# Nanobody variants against a Planctomycetaceae DUF1579 domain-containing protein

Target, the DUF1579 domain-containing protein: MFDKPQAEHSWLDPLLGNWLTEAECQMGPGEPTHHSTGETICRSMEGMWYLLEGYGEEPEGGRWSTLMCLGYDSKKSCYTGTFVGSMMTHLWLYSNGVVSEGTKLILDTEGPNYHGEGMTSYKDIVELIDDSHWVLTSEMLTEEGEWQHIMTSHYRRKT

Starting nanobody, numbered sequentially along the chain: EVQLVESGGGVVQPGRSLRLSCAASGFTISDSTMHWVRQAPGKGLEWIGNIWRKGRTDYNPSLKSLVTISRDDSTNTLYLQMNSLRAEDTAIYYCAKGKYFYGHHVLGSIMDYWGKGTLVTVSS

This is the structural model for those sequences.
């Protein structure tokens, strides 16, 4: 009756634990570069879902939190999930997630086009570096049809 | 109706200081994030820094020791103080009104209104 975790689910195990988060965002050439720091706690829901709770502060003292939920859809043979944050109302839906070269999970999603109107495509890339370090990068599809790097976030294991 | 007008540019000698002004109209400057950007001859745009709504400032790390951003809310005016000017600081300097958002995991921003710019020439 219950579905069981597979090897694809446990591929996410290196994300478990408590992390210091350091991120840099630039939405394009000549745009502002924003740096932020925070903490992330990743827990497993019985090996089926991995819940990443992020916490940090706005530049002028407001607090924010996020929740990224990652799993593997055994029927579709792809990684899937969601992303939400306390500062936004858009629900990011991850689809078509695939592991490349054993160390990179590449997830498709859609969201607001910050340089225009409507929605555009994004890729979030989770890369496992070593037992104490992983990286999340994001790319946004431009109106010219090119993928533009917009964010890098380093997660470094706390003690 | 949003307008940004830079002033205070001109020719200065290396090693001197210069303060640029940006007069804003059509909005209250302290309700927005405000930016300075420059473009040297033949180069792309380079973000200098910004001032947040409550007065916090952030800077391009390569310029942090050379510049200071401030504003006067009573006159709705943004300032850029530049010290120890060098020939490579020759550029058109723009002020810009920011539009920021949570850019998918972290805070991001873009600049949606720009001034016409003011030319600063540092010549020996």
């Amino acid at each position: 009756m219950f579905d069981k975790p597979q090897a694809e689910h446990s591929w996410l195990d290196p994300l478990l634990g408590n992390w210091l988060t350091e991120a840099e965002c630039q939405m394009g050439p000549g745009e502002p570069t924003h740096h932020s720091t925070g903490e992330t706690i990743c827990r497993s829901m019985e090996g089926m879902w991995y819940l990443l709770e992020g916490y940090g502060e706005e530049p002028e003292g407001g607090r924010w939190s996020t929740l990224m939920c990652l799993g593997y859809d055994s029927k579709k043979s792809c990684y899937t999930g969601t992303f939400v944050g306390s500062m936004m109302t858009h629900l990011w839906l991850y689809s078509n997630g695939v592991v490349s070269e054993g160390t990179k999970l590449i997830l498709d999603t859609e969201g607001p086009n910050y340089h225009g109107e409507g929605m555009t495509s994004y890729k979030d890339i989770v890369e496992l570096i070593d037992d104490s370090h992983w990286v999340l990068t994001s790319e946004m599809l431009t109106e010219e049809g090119e993928w533009q790097h917009i964010m890098t976030s380093h997660y470094r294991r706390k003690t | 109706e949003v307008q940004l007008v830079e002033s205070g540019g001109g020719v200065v000698q290396p090693g001197r200081s210069l303060r640029l002004s940006c007069a804003a109209s059509g909005f209250t400057i302290s309700d927005s994030t405000m930016h300075w950007v420059r473009q040297a001859p033949g180069k792309g745009l380079e973000w200098i820094g910004n001032i947040w709504r409550k007065g916090r400032t952030d800077y391009n790390p390569s310029l942090k020791s050379l510049v200071t951003i401030s504003r006067d809310d009573s006159t709705n005016t943004l300032y850029l103080q530049m010290n120890s000017l060098r020939a490579e600081d020759t550029a058109i300097y723009y002020c810009a009104k920011g539009k920021y958002f949570y850019g998918h995991h972290v805070l991001g921003s873009i600049m949606d209104y720009w001034g016409k710019g003011t030319l600063v020439t540092v010549s020996s």

The structures were modeled rather than measured, so every effect on binding is a prediction.

## I29F+Y102W+L107F

Compared with the starting design, the I29F+Y102W+L107F variant was predicted to bind better. In CDR3, W102 kept its contact with target M87 and its backbone hydrogen bond to target Y114, but left target W64. The larger F107 reached target E58 as well as P59, while CDR1 position 29 made no steady contact before or after. Added packing may have outweighed the hydrogen bonds that binder H105 lost to target Y94 and D124. All three replacements were carried forward.

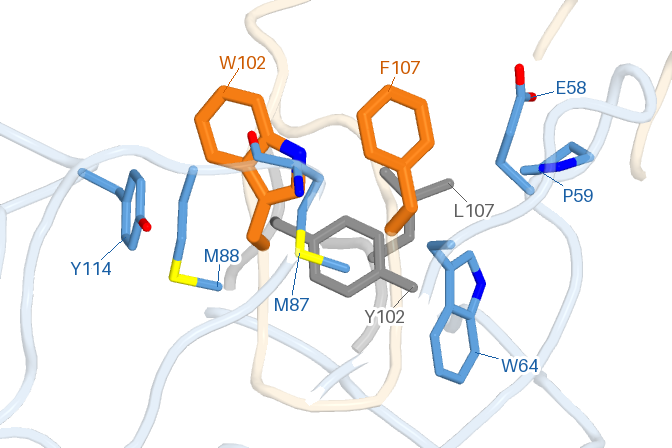
Y102W and L107F, with old side chains gray and new ones orange, beside target residues in blue, including E58, P59, M87 and Y114. These views use one predicted model apiece and draw its polar contacts as dashes; the text counts only contacts that most of the models share.

## R56L+F101L

With R56L+F101L, predicted engagement fell sharply below that of the best design so far. In CDR2, R56 had hydrogen-bonded to the backbone of target P59, which a leucine side chain cannot do. In CDR3, the F101 ring had rested against target C25, M27, H34 and Y114. The variant could not be placed reliably on the target and was dropped.

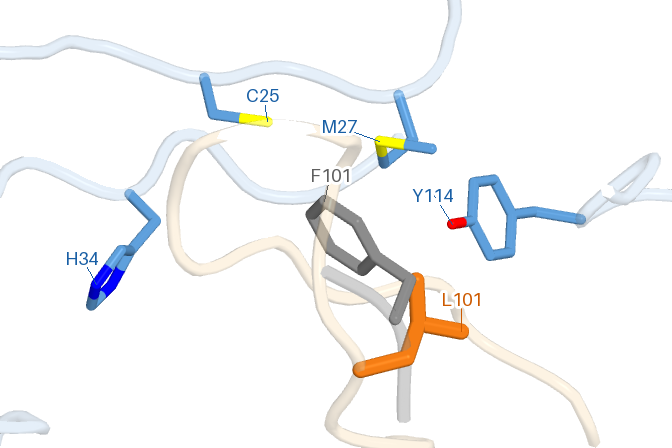
F101L with target C25, M27, H34 and Y114.

## F101Y+G108T

The F101Y+G108T variant was expected to bind far less tightly than the best design so far. Tyrosine added a hydroxyl to a well-packed ring, and threonine added a branched side chain where CDR3 only grazed target H34. Either could have crowded the loop, but no trustworthy complex emerged to show this. Neither was kept.

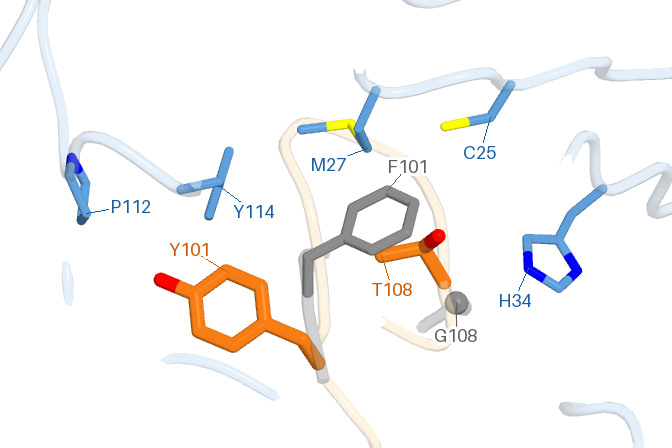
F101Y and G108T near target C25, M27, H34 and Y114.

## D58E+G103R

The modeled binding of D58E+G103R was judged better than that of the best design so far. In CDR3, G103 had only brushed target M151. Arginine lay against target W92, Y122 and I150, formed a salt bridge with D124 and hydrogen-bonded to S138, apparently filling a hydrophobic pocket with a polar end. Binder position 58, in CDR2, gained just a faint contact with target H34. The contacts pointed to R103, although its effect was not isolated. Both replacements were retained.

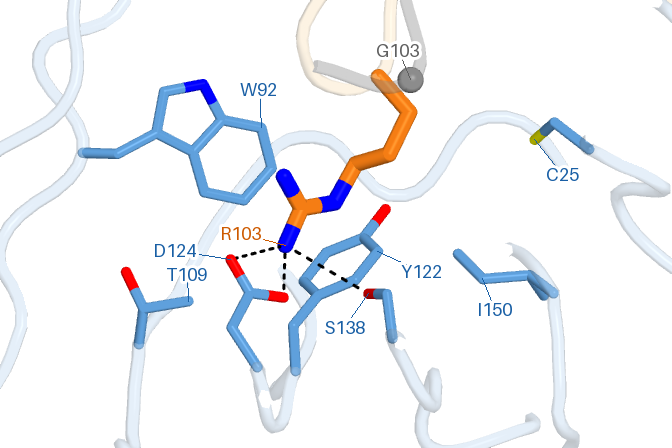
G103R among target W92, Y122, D124, S138 and I150.

## W52V+V106L+M111F

Predicted engagement faded greatly for W52V+V106L+M111F relative to the best design so far. In CDR2, valine gave up tryptophan's packing on target P59 and E60, and binder K54 also let go of E60. In CDR3, L106 extended to target A23, E24, H35 and M151, and F111 added target G30 and P32. Broader contact from these larger side chains did not yield a better design, and the variant was discarded.

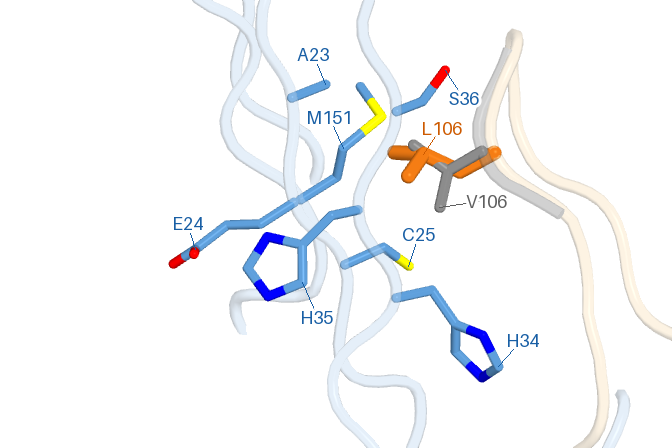
V106L beside target A23, C25, H34, S36 and M151.

## R103F+S109R+I110L

The R103F+S109R+I110L variant was predicted to bind much more weakly than the best design so far. Phenylalanine could not reproduce arginine's bonds to target D124 and S138. The other CDR3 replacements put a long cation where the backbone had bonded to target H34, and reshaped a side chain that had touched target M27, E31, Y114 and H115. No dependable binding mode was found, leaving the cause unresolved, and none was kept.

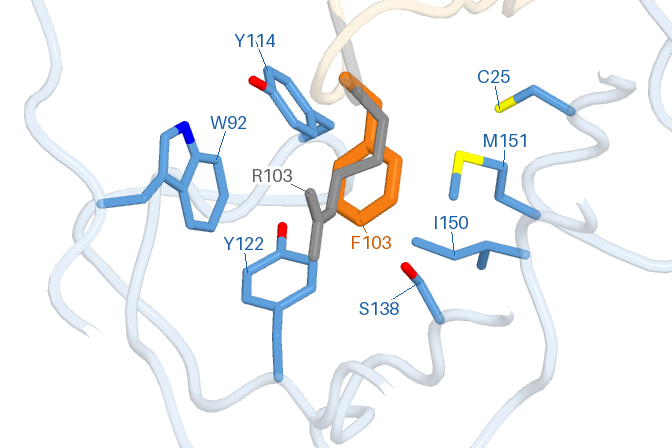
R103F with target W92, Y122, S138 and I150.

## F101G+R103L

Set against the best design so far, F101G+R103L was judged far worse in predicted binding. Glycine lost all the steady contacts of the F101 ring. L103 left the pocket around target D124 and settled on target M27 and Y114, former partners of that ring. The binder shifted, and its H104 lost a hydrogen bond to target Y94, suggesting that CDR3 had lost its anchoring. The variant was dropped.

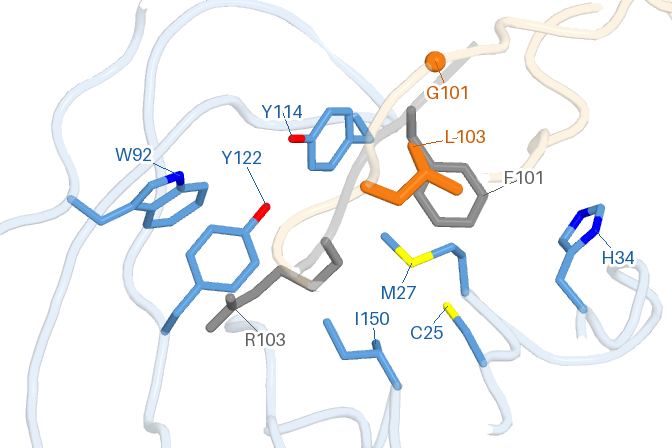
R103L and F101G near target M27, H34, W92 and Y114.

## K54H+K99I+I110Y

For K54H+K99I+I110Y, computed engagement was far weaker than for the best design so far. H54 in CDR2 no longer held target E60, and I99 in CDR3 lost lysine's packing and hydrogen bond to target Y114. Y110 made its own bond to the Y114 backbone but gave up target E31. The new bond apparently did not offset these losses, and the replacements were set aside.

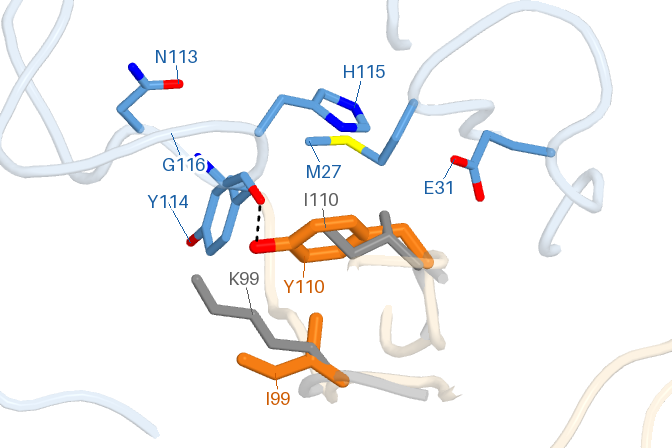
I110Y and K99I beside target M27, E31, Y114 and H115.

## W52N+H104F

The W52N+H104F variant was expected to bind about as well as the best design so far, which stayed in place. F104 lost histidine's hydrogen bonds to target Y94 and D124 but sat among hydrophobic target M68, F83, L136 and M151. N52 lost target P59 and E60, while binder R56 gained a salt bridge to E60. These gains may have balanced the losses, so W52 was not indispensable here.

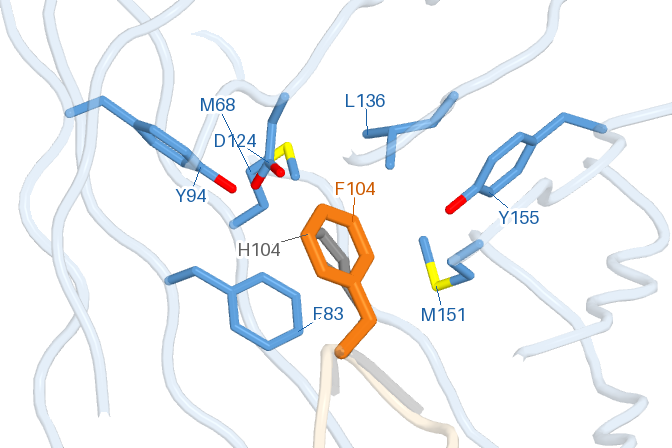
H104F among target M68, F83, Y94, D124 and L136.

## F101L+R103K

The predicted binding of F101L+R103K was judged much worse than that of the best design so far. Lysine preserved the pocket packing, the salt bridge to target D124 and the hydrogen bond to target S138. Leucine held only target Y114, losing C25, M27 and H34. This made the missing ring at binder position 101 the likelier cause. Neither replacement was retained.

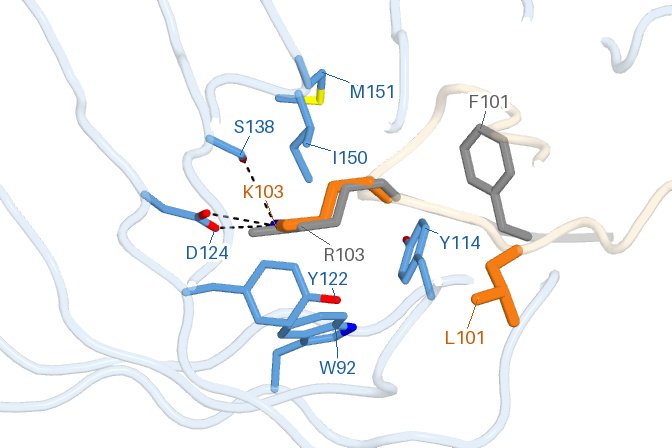
R103K and F101L with target W92, Y114, D124 and S138.

## H105Y+S109L

Modeled engagement dropped steeply from the best design so far with H105Y+S109L. In CDR3, Y105 kept target T21 and W64 and reached T66 and Y155, but lost its backbone hydrogen bond to target S36. L109 likewise lost the backbone bond to target H34. The bulkier side chains may have pulled the loop off this target strand, and the variant was not kept.

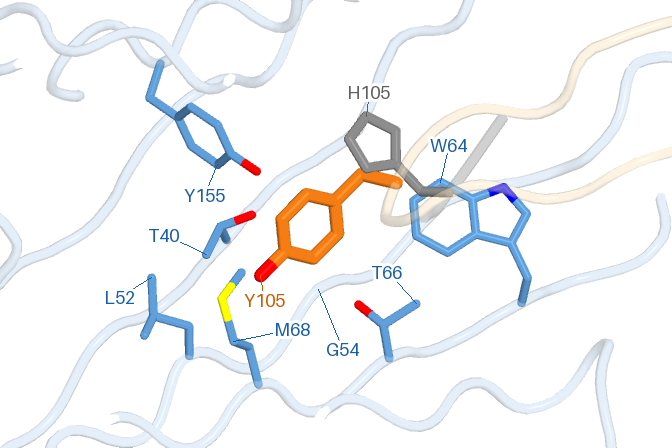
H105Y near target W64, T66, M68 and Y155.

## F101Y+H104Q+S109Y

The F101Y+H104Q+S109Y variant was predicted to hold the target far less tightly than the best design so far. Glutamine reproduced histidine's packing and its hydrogen bonds to target Y94 and D124. Y101, however, lost target C25 and H34, and Y109 traded its backbone bond to H34 for contact with target P32. Disruption around H34 again seemed plausible, and all three were dropped.

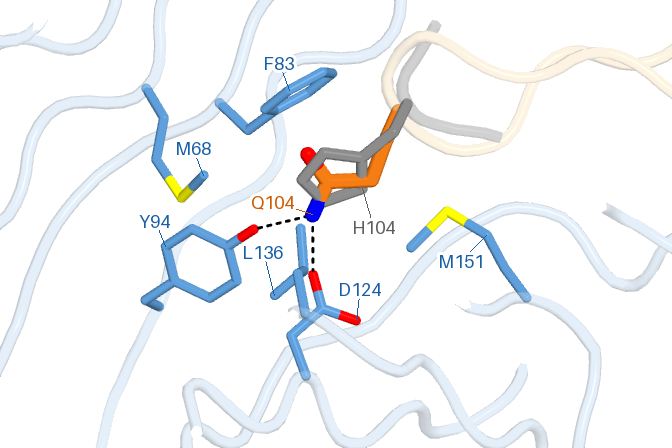
H104Q with target F83, Y94, D124 and L136.

## W102M+M111H

Compared with the best design so far, W102M+M111H was judged a far worse binder in the model. Methionine lay on target G85, M87 and M88, but lost tryptophan's contacts with target E58 and W64 and the backbone bond to Y114. H111 kept its hold on target E31 and added a hydrogen bond, so losing the broad indole ring was the more probable explanation. The pair was discarded.

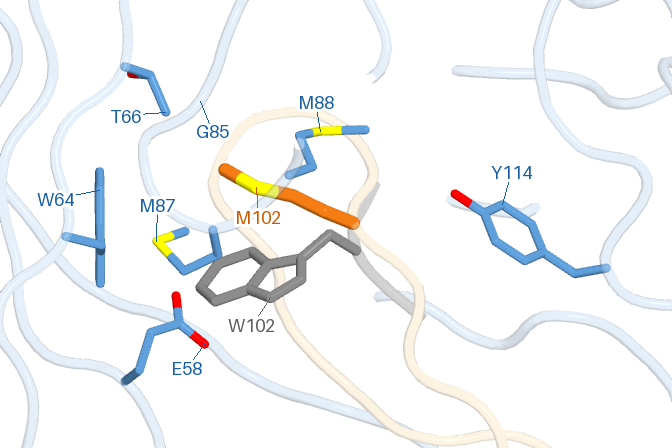
W102M beside target E58, W64, M87 and Y114.

## R53Y+H105F

Predicted engagement for R53Y+H105F remained about level with the best design so far. In CDR2, Y53 leaned on target E60, which arginine had hardly reached. F105 added packing on target A23 and S36 and, unlike the earlier tyrosine, preserved the backbone bond to S36. A nonpolar ring therefore seemed tolerable there, although neither replacement was carried forward.

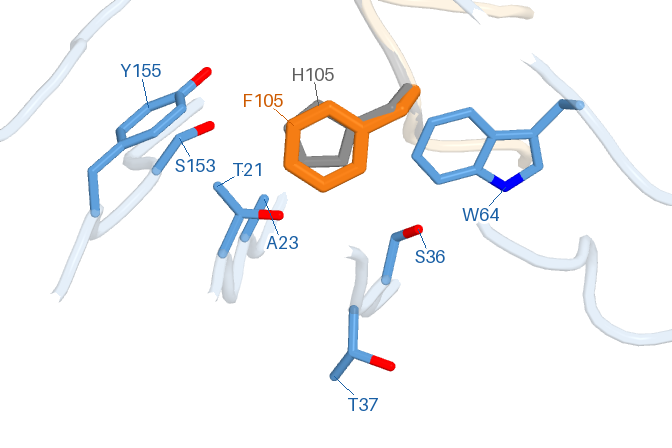
H105F near target T21, A23, S36 and W64.

## N50F+R53P+R103Y

The N50F+R53P+R103Y variant was expected to bind more tightly than the best design so far. In CDR2, F50 turned a marginal contact with target H34 into packing, while P53, like arginine, only skimmed target E60. Y103 kept target W92, Y122 and I150, added packing on S138 and M151, and exchanged the D124 salt bridge for a hydrogen bond. A ring with a polar tip appeared to suit this pocket, though the gain could not be assigned to one replacement. All three were kept.

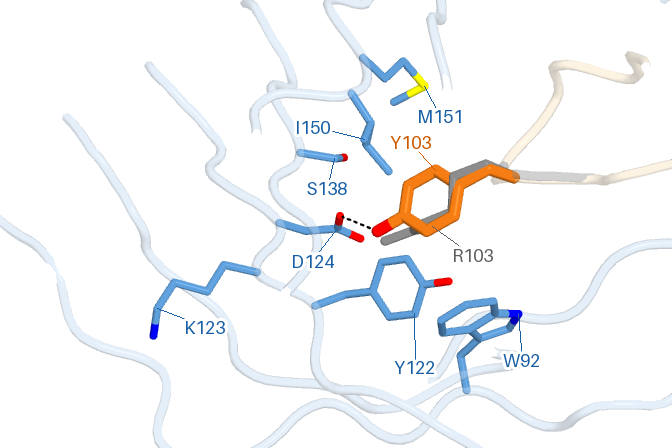
R103Y among target W92, Y122, D124, I150 and M151.

## The final design and the target's preferences

The best design overall carried I29F+N50F+R53P+D58E+Y102W+G103Y+L107F. It was predicted to bind far better than the starting nanobody, with a confidently modeled interface.

Final sequence: EVQLVESGGGVVQPGRSLRLSCAASGFTFSDSTMHWVRQAPGKGLEWIGFIWPKGRTEYNPSLKSLVTISRDDSTNTLYLQMNSLRAEDTAIYYCAKGKYFWYHHVFGSIMDYWGKGTLVTVSS

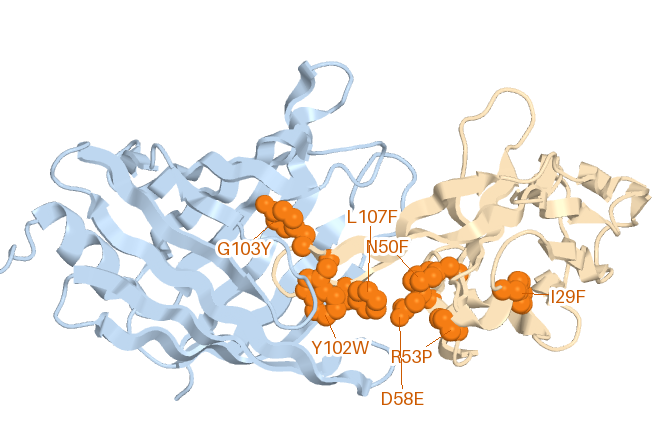
The final complex, with the target pale blue, the binder pale orange and side chains that differ from the start as orange spheres.

The predictions favored an interface carried mainly by an aromatic-rich CDR3, although replacements were always tested in combination. Binder F101 covered target C25, M27, H34 and Y114, W102 spanned target W64 and M87, and F107 met target E58. Position 103 did best with a large side chain able to both pack against target W92 and Y122 and bond to D124, with no positive charge required. Positions 104 and 105 accommodated histidine or phenylalanine.

Around this core, the favored designs kept backbone hydrogen bonds from binder positions 105, 109 and 111 to target S36, H34 and E31, respectively. Binder K99 and I110 supported the contact with target Y114, while CDR2 added a ring against target H34 and a more adaptable hold on P59 and E60.

The predictions disfavored variants that replaced F101, enlarged S109, exchanged W102 for methionine or put a purely hydrophobic side chain at position 103. Extra contacts elsewhere did not rescue those variants.